# Fitting a helical minibinder to a phytocyanin domain

A surface that mixes nonpolar and charged side chains poses a double problem: a binder must cover the greasy groups without stranding the charges away from water or a partner. The site considered here, on the phytocyanin domain of early nodulin-like protein 9 from Arabidopsis thaliana, had this character, with hydrophobic strand residues bordered by charged helices and loops.

Target sequence: REFTVGGATGWTVPSGSQVYSQWAEQSRFQIGDSLLFVYQSNQDSVLQVTRDAYDSCNTDSPTAKFADGKTSVTLNHSGPYYFISGNKDNCKKNEKLVVIVMA

Starting 82-residue minibinder: NLEELRKTKRVYEEQMRAIKAATTLEELHEIMLYLIRIRVKSKNKRFKRVVDFLEDQAFAKIGIVEEEIEAAEEGGGGKEEQ

Co-folded model of the target and the binder:
């Protein structure tokens, strides 16, 4: 299954600090599922990061970087996945997401 | 301060007990959601590090429970415990 992150609003600076966490809590994610990030490629990006980088909005050493405007990430193992905007200010304004994948 | 330290120890003890007792993926999912929420809410670095450790323990337990579920399904339910 493919989940559109943030639904119709997509990947953007959210209206509140809990928007993406509440979005993620509405679903159970399984191995083989995908996350779809939709954004304007010239104005935003998606970084997959460690937990420490997620907490600090550190954009320096992502595990993966995407800037194509329509990013699909397949969840190939169980555990937490951390994503932030490649724009540090956007991340500090809560453009960040944690997804927990259960087997 | 002492209140922050006391809260940290209480959360650690409560959540480690819950993780160790958990037998279902649903229990562990709820534990993970709670841990992430309290970590994001906190500004205390010691508390956040303790919650980081708890998250790691919960995910390690997820692997164990996944193996137990898989073994039970492959074994054809040869155990009728409880």
């Amino acid at each position: 299954r493919e989940f559109t992150v943030g639904g119709a609003t997509g990947w953007t600076v959210p209206s509140g600090s809990q928007v993406y966490s509440q979005w993620a809590e509405q679903s159970r994610f399984q191995i083989g599922d995908s996350l779809l990030f939709v954004y304007q490629s010239n104005q935003d990006s998606v970084l997959q990061v460690t937990r420490d980088a997620y907490d600090s909005c550190n954009t320096d050493s992502p595990t993966a970087k995407f800037a194509d405007g329509k990013t699909s990430v397949t969840l190939n193992h169980s555990g937490p996945y951390y994503f932030i905007s490649g724009n540090k200010d956007n991340c500090k304004k809560n453009e960040k997401l944690v997804v927990i994948v259960m087997a | 301060n002492l209140e922050e330290l006391r809260k940290t120890k209480r959360v650690y003890e409560e959540q480690m007990r819950a993780i160790k007792a958990a037998t279902t993926l649903e229990e562990l999912h709820e534990i993970m959601l709670y841990l992430i929420r309290i970590r994001v809410k906190s500004k205390n670095k010691r508390f956040k590090r303790v919650v980081d450790f708890l998250e790691d323990q919960a995910f390690a337990k997820i692997g164990i429970v996944e193996e137990e579920i898989e073994a039970a399904e492959e074994g054809g339910g040869g155990k009728e415990e409880q």

Each step mutated the incumbent, the best design so far, and was judged against it. All structures, and all gains, losses and ties in binding, were computed estimates rather than measurements.

## Step 1: Arg39 to Tyr

With Arg39 to Tyr in the binder, the complex was predicted to be less stable. The arginine, on helix 2, had rested against target Arg51 and formed a salt bridge with target Asp55. The variant could not be placed reliably, but losing that charge pair was a plausible cost. Arg39 stayed.

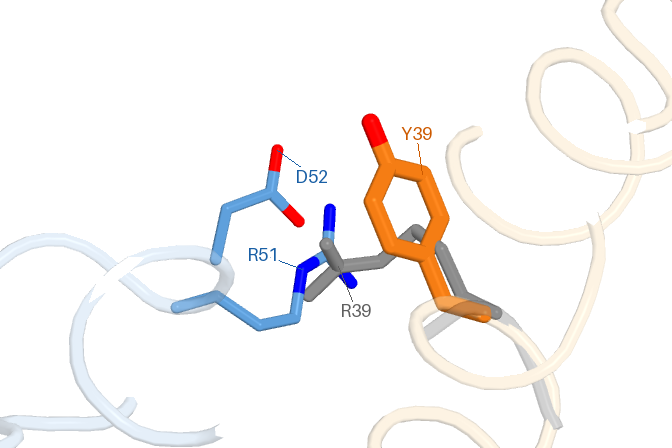
Arg39 to Tyr near target Arg51 and Asp52, with the old binder laid onto the new pose, the old side chain gray, the new one orange and target residues blue. Throughout, dashed lines are the polar contacts of just the one model drawn; the text counts only contacts that most of the models share.

## Step 2: Phe59 to Met

Phe59 to Met appeared favorable to predicted binding and entered the incumbent. Both side chains reached from helix 3 to Gly79 and Pro80 of the target. Since these partners were unchanged, flexible methionine may simply have followed the surface better than a rigid ring.

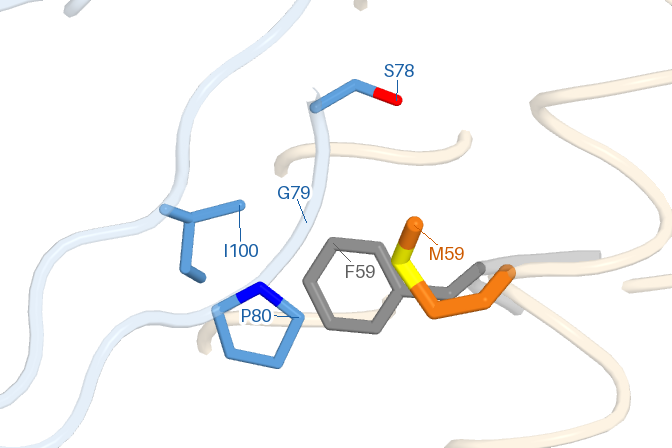
Phe59 to Met beside target Ser78, Gly79, Pro80 and Ile100.

## Step 3: His29 to Tyr, Asp56 to Tyr and Met59 to Tyr

Introduced together, His29 to Tyr, Asp56 to Tyr and Met59 to Tyr were a large setback for computed binding, and all were dropped. Binder His29 had hydrogen-bonded to target Arg28 and touched Ile100 and Met102. Binder Asp56 had paired with target Arg51, while Met59 covered target Gly79 and Pro80. No dependable model of the complex emerged, and the blame could not be divided among the tyrosines.

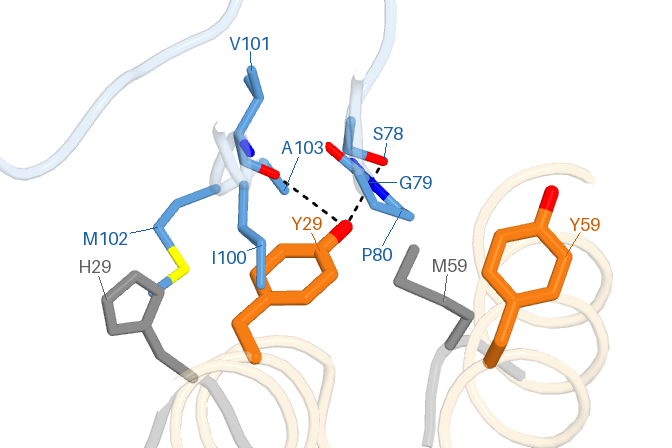
His29 to Tyr and Met59 to Tyr, with target Ser78 to Pro80 and Ile100 to Ala103.

## Step 4: Glu74 to Gly

The Glu74 to Gly variant was predicted to bind about as well as the incumbent and was not kept. Neither residue at this helix 3 position held a lasting contact with the target. Elsewhere, binder Val40 met target Tyr54 and some polar links lapsed, with no evident net effect.

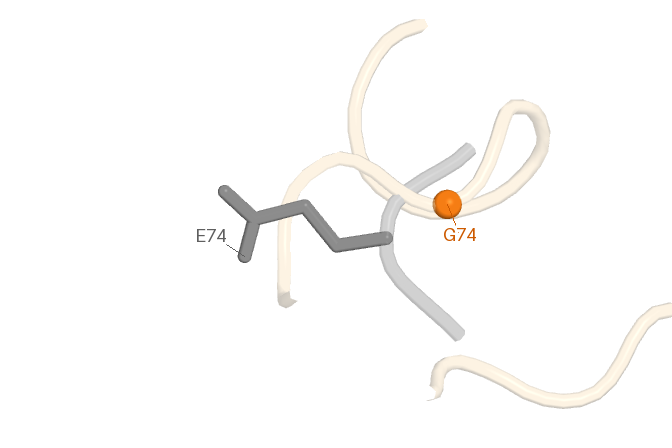
Glu74 to Gly, with no target residue near enough to draw.

## Step 5: Glu30 to His

For Glu30 to His, the prediction was looser binding, so Glu30 remained. On helix 2, the glutamate had formed a salt bridge with target Arg28, whereas histidine leaned on target Glu25. Binder Glu26 and His29 also lost hold of Arg28, suggesting that the acid helped organize a network around that positive charge.

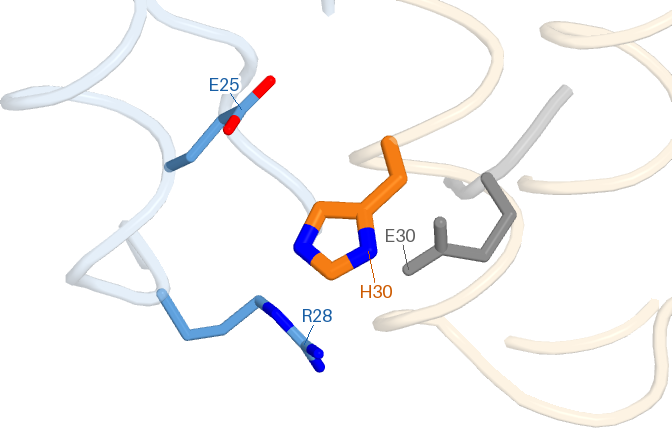
Glu30 to His with target Glu25 and Arg28.

## Step 6: Glu26 to Asp

Once the binder acquired Glu26 to Asp, the modelled complex was slightly more stable, and the mutation was carried forward. The shorter acid preserved the salt bridge from helix 2 to target Arg28, while binder Leu25 lost contact with target Met102. These contacts did not explain the small gain.

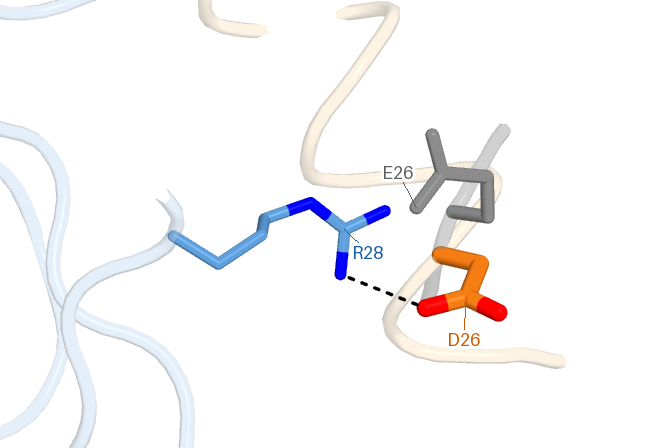
Glu26 to Asp beside target Arg28.

## Step 7: Met59 to Trp

Placed in the incumbent, Met59 to Trp seemed unfavorable to computed binding. Tryptophan touched target Gly79 and Ile100 instead of Gly79 and Pro80, and the binder shifted. Its Met32 came off target Pro80 and its Ile36 off target Ile100, although new contacts formed elsewhere. The large ring probably did not fit the original arrangement, and methionine was retained.

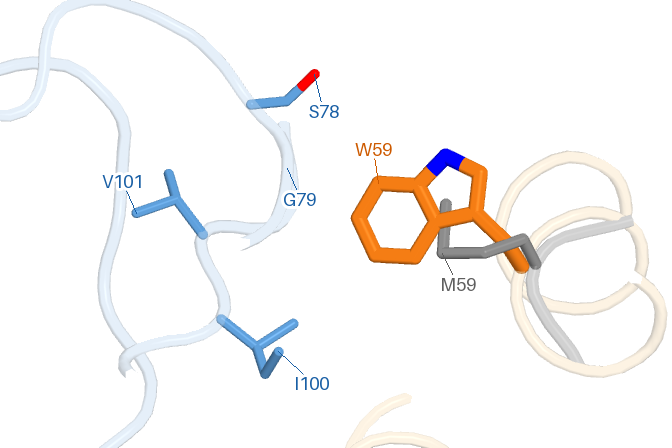
Met59 to Trp near target Ser78, Gly79, Ile100 and Val101, with the old binder superimposed on the new pose.

## Step 8: His29 to Arg

In this binder, His29 to Arg was a large improvement in predicted binding and gave a new incumbent. Histidine had hydrogen-bonded to target Arg28. Arginine instead bonded to the target backbone at Glu25 and Ser27, giving up Ile100 but still lying against Arg28 and Met102. Binder Leu25 and Val40 also gained contacts with target Met102 and Tyr54, respectively. Together these gains apparently outweighed placing a positive charge near Arg28.

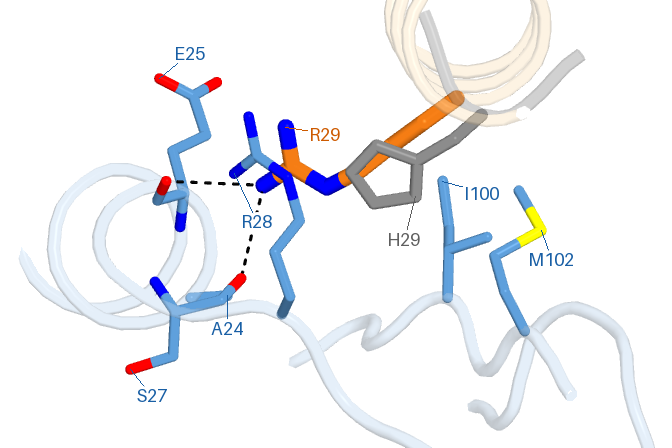
His29 to Arg among target Glu25, Ser27, Arg28, Ile100 and Met102.

## Step 9: Glu66 to Lys

The Glu66 to Lys variant was expected to bind worse and was set aside. From helix 3, glutamate had hydrogen-bonded to target Ser78 and the backbone of target Ala103. Lysine kept only the packing against Ala103. Its ammonium group cannot accept hydrogen bonds, which, along with the reversed charge, may have accounted for the loss.

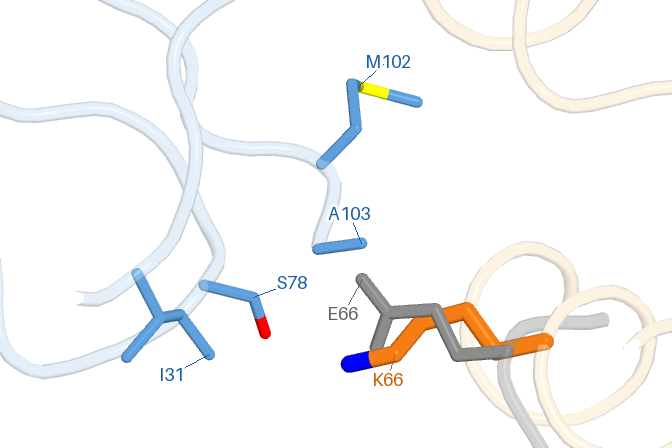
Glu66 to Lys near target Ile31, Ser78, Met102 and Ala103.

## Step 10: Val40 to Lys

For Val40 to Lys, computed binding was much looser, and valine stayed. Valine had sat against target Tyr54 from helix 2, whereas lysine only grazed target Ser17, Tyr54, Asn94 and Lys96. Salt bridges from binder Lys48 to target Asp55 and from binder Asp56 to target Arg51 disappeared, although binder Arg39 gained one with target Asp52. The penalty may have arisen from this wider rearrangement.

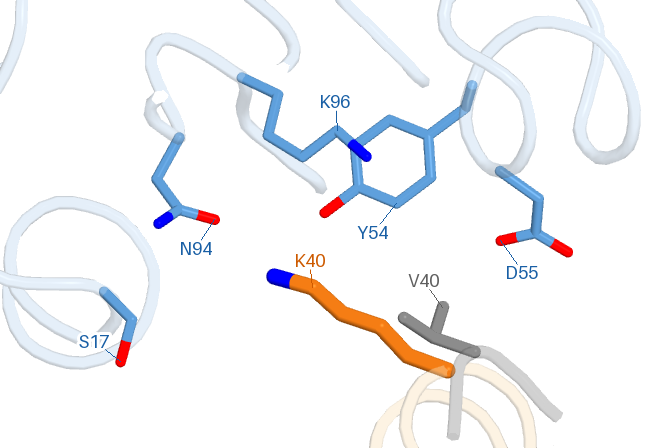
Val40 to Lys with target Ser17, Tyr54, Asp55, Asn94 and Lys96.

## Step 11: Arg39 to Ile

With Arg39 to Ile, the complex was predicted to be far less stable, and the incumbent stood. Arginine had lain along target Arg51, paired with Asp55 and hydrogen-bonded to Tyr82. The variant's position on the target was uncertain. Since both tyrosine and isoleucine had fallen short, this position seemed to need arginine's reach and charge.

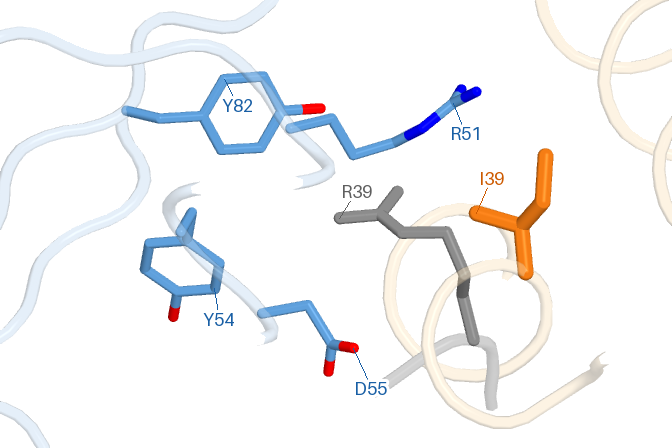
Arg39 to Ile beside target Arg51, Tyr54, Asp55 and Tyr82.

## Step 12: Leu33 to Arg, Arg39 to Phe and Glu55 to Lys

The combination of Leu33 to Arg, Arg39 to Phe and Glu55 to Lys appeared highly unfavorable to modelled binding and was discarded. It put a charge where leucine had covered target Ile100, removed a partner of target Asp55, and reversed a charge that had paired with target Arg51. Each change was potentially costly, but none was tested alone, and no trustworthy binding geometry was obtained.

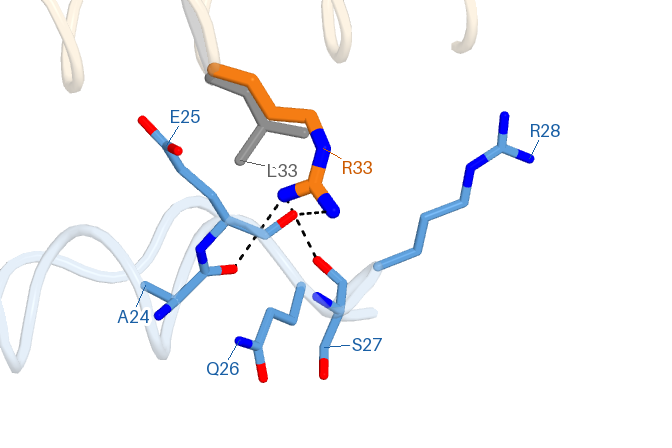
Leu33 to Arg near target Ala24 to Arg28, with the old binder overlaid on the new pose.

## Step 13: Ile62 to Ala

Introduced into helix 3, Ile62 to Ala was a slight improvement in predicted binding and was adopted. Isoleucine had pressed against target Met102, which alanine scarcely reached. Binder Met59 now touched Met102, so the smaller residue may have made room for its neighbor. The gain came even though binder Leu25 lost its packing and Glu66 its hydrogen bonds.

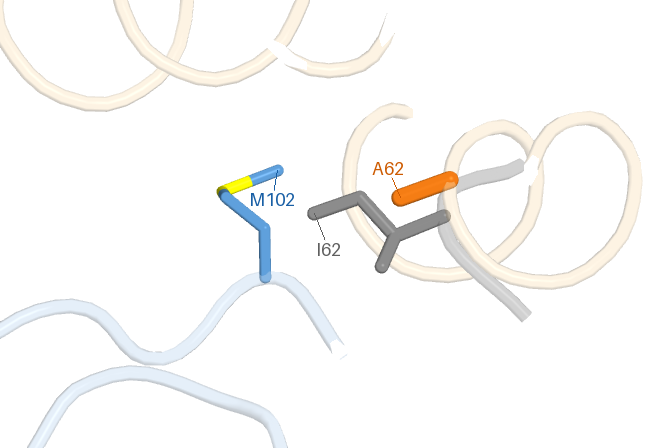
Ile62 to Ala beside target Met102.

## Step 14: Arg29 to Phe

The Arg29 to Phe variant was computed to bind about equally well, leaving arginine in place. The ring made no backbone hydrogen bonds, but it added target Ile100 to the contacts with Arg28 and Met102. Binder Glu30 gained a salt bridge to target Arg28, while binder Glu55 lost one to target Arg51. Nonpolar packing and relief of charge repulsion may have offset the lost bonds.

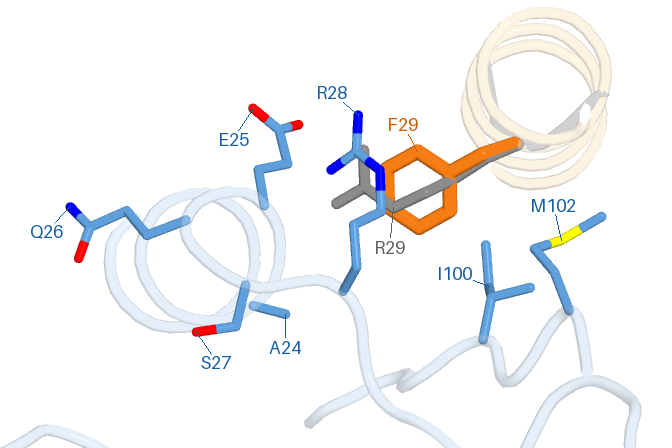
Arg29 to Phe with target Ala24 to Arg28, Ile100 and Met102.

## Step 15: Leu33 to Phe

For Leu33 to Phe, predicted binding was much like that of the incumbent, which kept its leucine. Both residues lay against target Glu25 and Ile100 from helix 2, and the ring also reached Ala24. The position seemed to tolerate extra hydrophobic bulk without rewarding it.

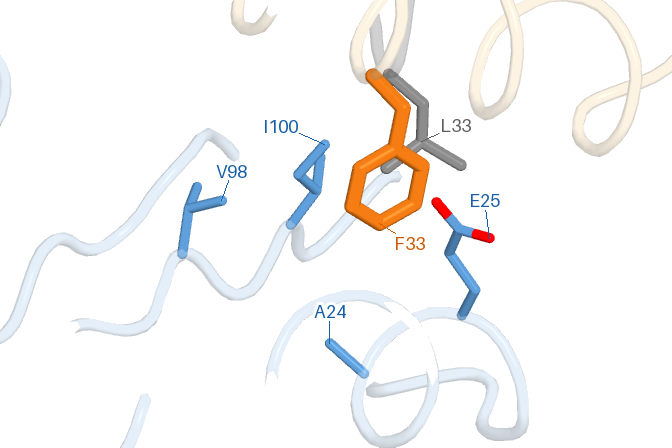
Leu33 to Phe near target Ala24, Glu25, Val98 and Ile100.

## Step 16: Leu25 to Phe

With Leu25 to Phe, the modelled complex was about as stable as before, and the mutation was not retained. Phenylalanine, on helix 2, settled against target Met102 and Ala103, which leucine had only brushed. Binder Arg29, however, lost its hydrogen bond to the backbone of target Glu25, perhaps cancelling the benefit.

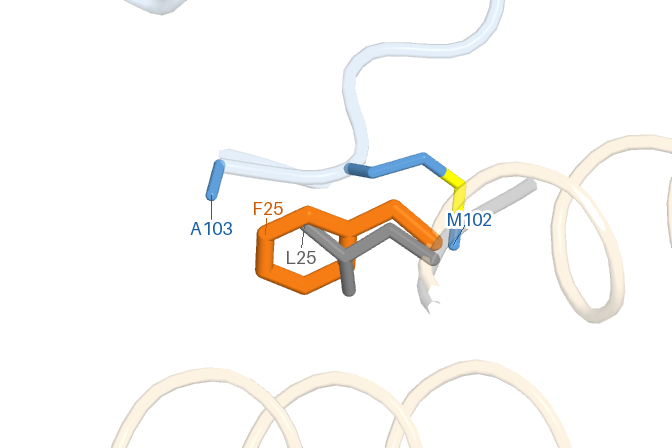
Leu25 to Phe beside target Met102 and Ala103.

## Step 17: Arg29 to His, Asp52 to Ala and Glu66 to Gln

Together, Arg29 to His, Asp52 to Ala and Glu66 to Gln appeared favorable to predicted binding, and all entered the incumbent. Histidine gave up the backbone hydrogen bonds but touched target Arg28, Ile100 and Met102 without arginine's charge conflict. Alanine, on helix 3, still touched target Arg51, surrendering a salt bridge to it while removing an acid from beside the target's own Asp52. Glutamine preserved the contact with target Ala103.

Reduced repulsion was a plausible explanation, but no single mutation could be credited, particularly as arginine had far outperformed histidine in step 8.

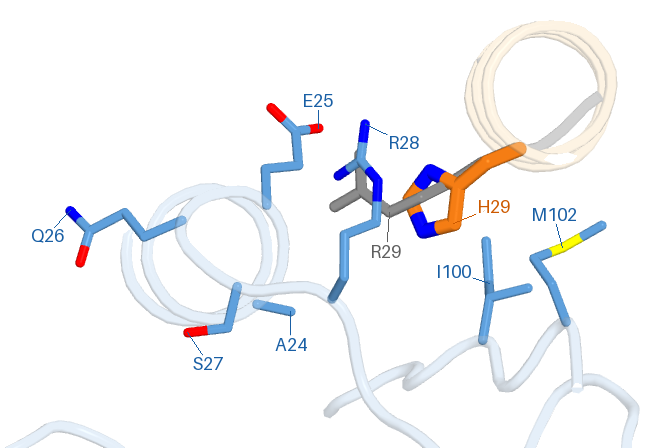
Arg29 to His with target Ala24 to Arg28, Ile100 and Met102.

## Step 18: Asp56 to Trp

Introduced into helix 3, Asp56 to Trp was a setback for computed binding and was rejected. Aspartate had formed a salt bridge with target Arg51, whereas tryptophan found no stable partner. Neighboring binder Glu55 lost its bridge to Arg51 too, suggesting that the acids held this arginine jointly.

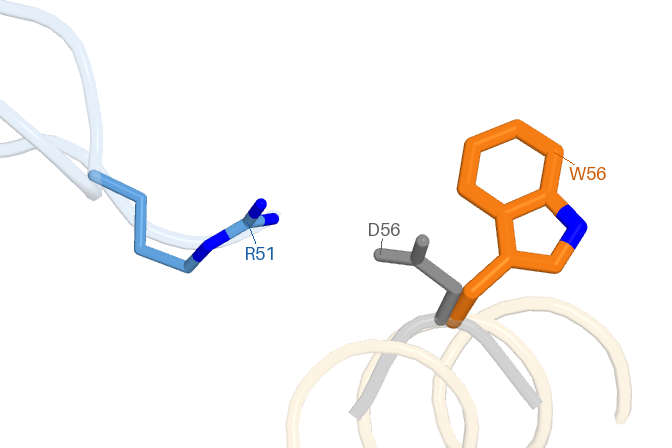
Asp56 to Trp near target Arg51.

## Step 19: Val40 to Lys

The Val40 to Lys variant of this incumbent was predicted to bind about as well as its parent and was not adopted. Lysine again skimmed target Ser17, Tyr54, Asn94 and Lys96, but valine now made only glancing contact with target Tyr54 and Asp55. Unlike in step 10, there was little packing to lose here and no salt bridge broke, which may explain the milder outcome.

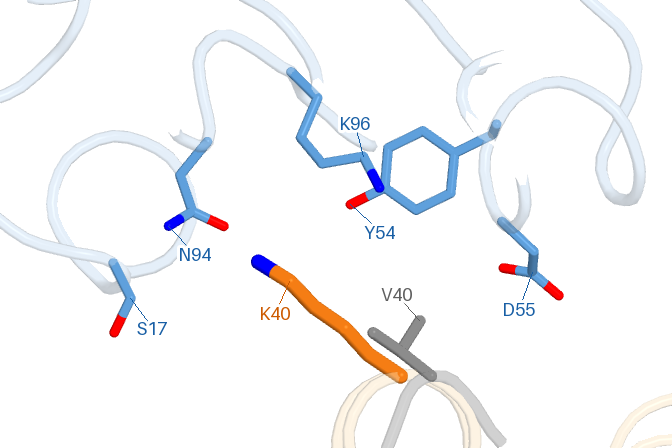
Val40 to Lys among target Ser17, Tyr54, Asp55, Asn94 and Lys96.

## The final design and the preferences of the site

The best design overall came from step 17 and was predicted to bind far better than the start. It carried Glu26 to Asp, Asp52 to Ala, Phe59 to Met, Ile62 to Ala and Glu66 to Gln, with position 29 back at histidine.

Final sequence: NLEELRKTKRVYEEQMRAIKAATTLDELHEIMLYLIRIRVKSKNKRFKRVVAFLEDQAMAKAGIVQEEIEAAEEGGGGKEEQ

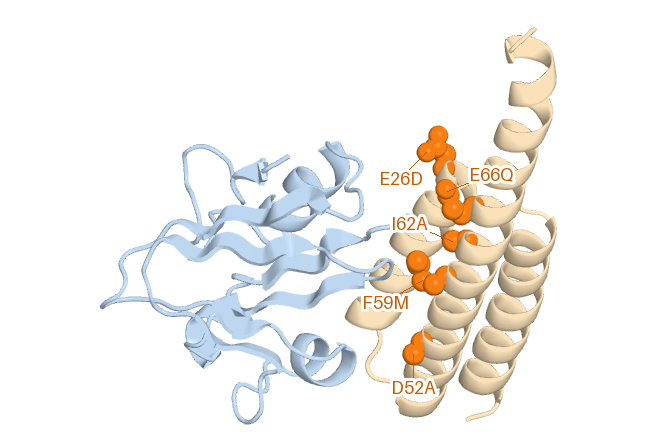
The final complex, with the target pale blue, the binder pale orange and side chains that differ from the start as orange spheres.

The predictions favored a nonpolar center ringed by complementary charges. In the center, binder Met32, Leu33 and Ile36 covered the target strands around Ile100, and flexible Met59 lay over the adjoining loops, with a small residue slightly preferred at binder position 62. Around them, binder acids at 26 and 30 met target Arg28, and those at 55 and 56 met target Arg51. Binder Arg39 and Lys48 paired with target Asp55, and binder Arg37 with target Glu25. Binder position 29 accepted arginine, phenylalanine or histidine, depending on context, and neutral residues at 52 and 66 were favored as part of a combination.

The predictions argued against replacing binder Arg39, removing the acids at 30 or 56, or placing an aromatic ring at 59 or lysine at 66. Lysine at 40 was at best neutral, and larger hydrophobic residues at 25 and 33 added contact without improving expected binding.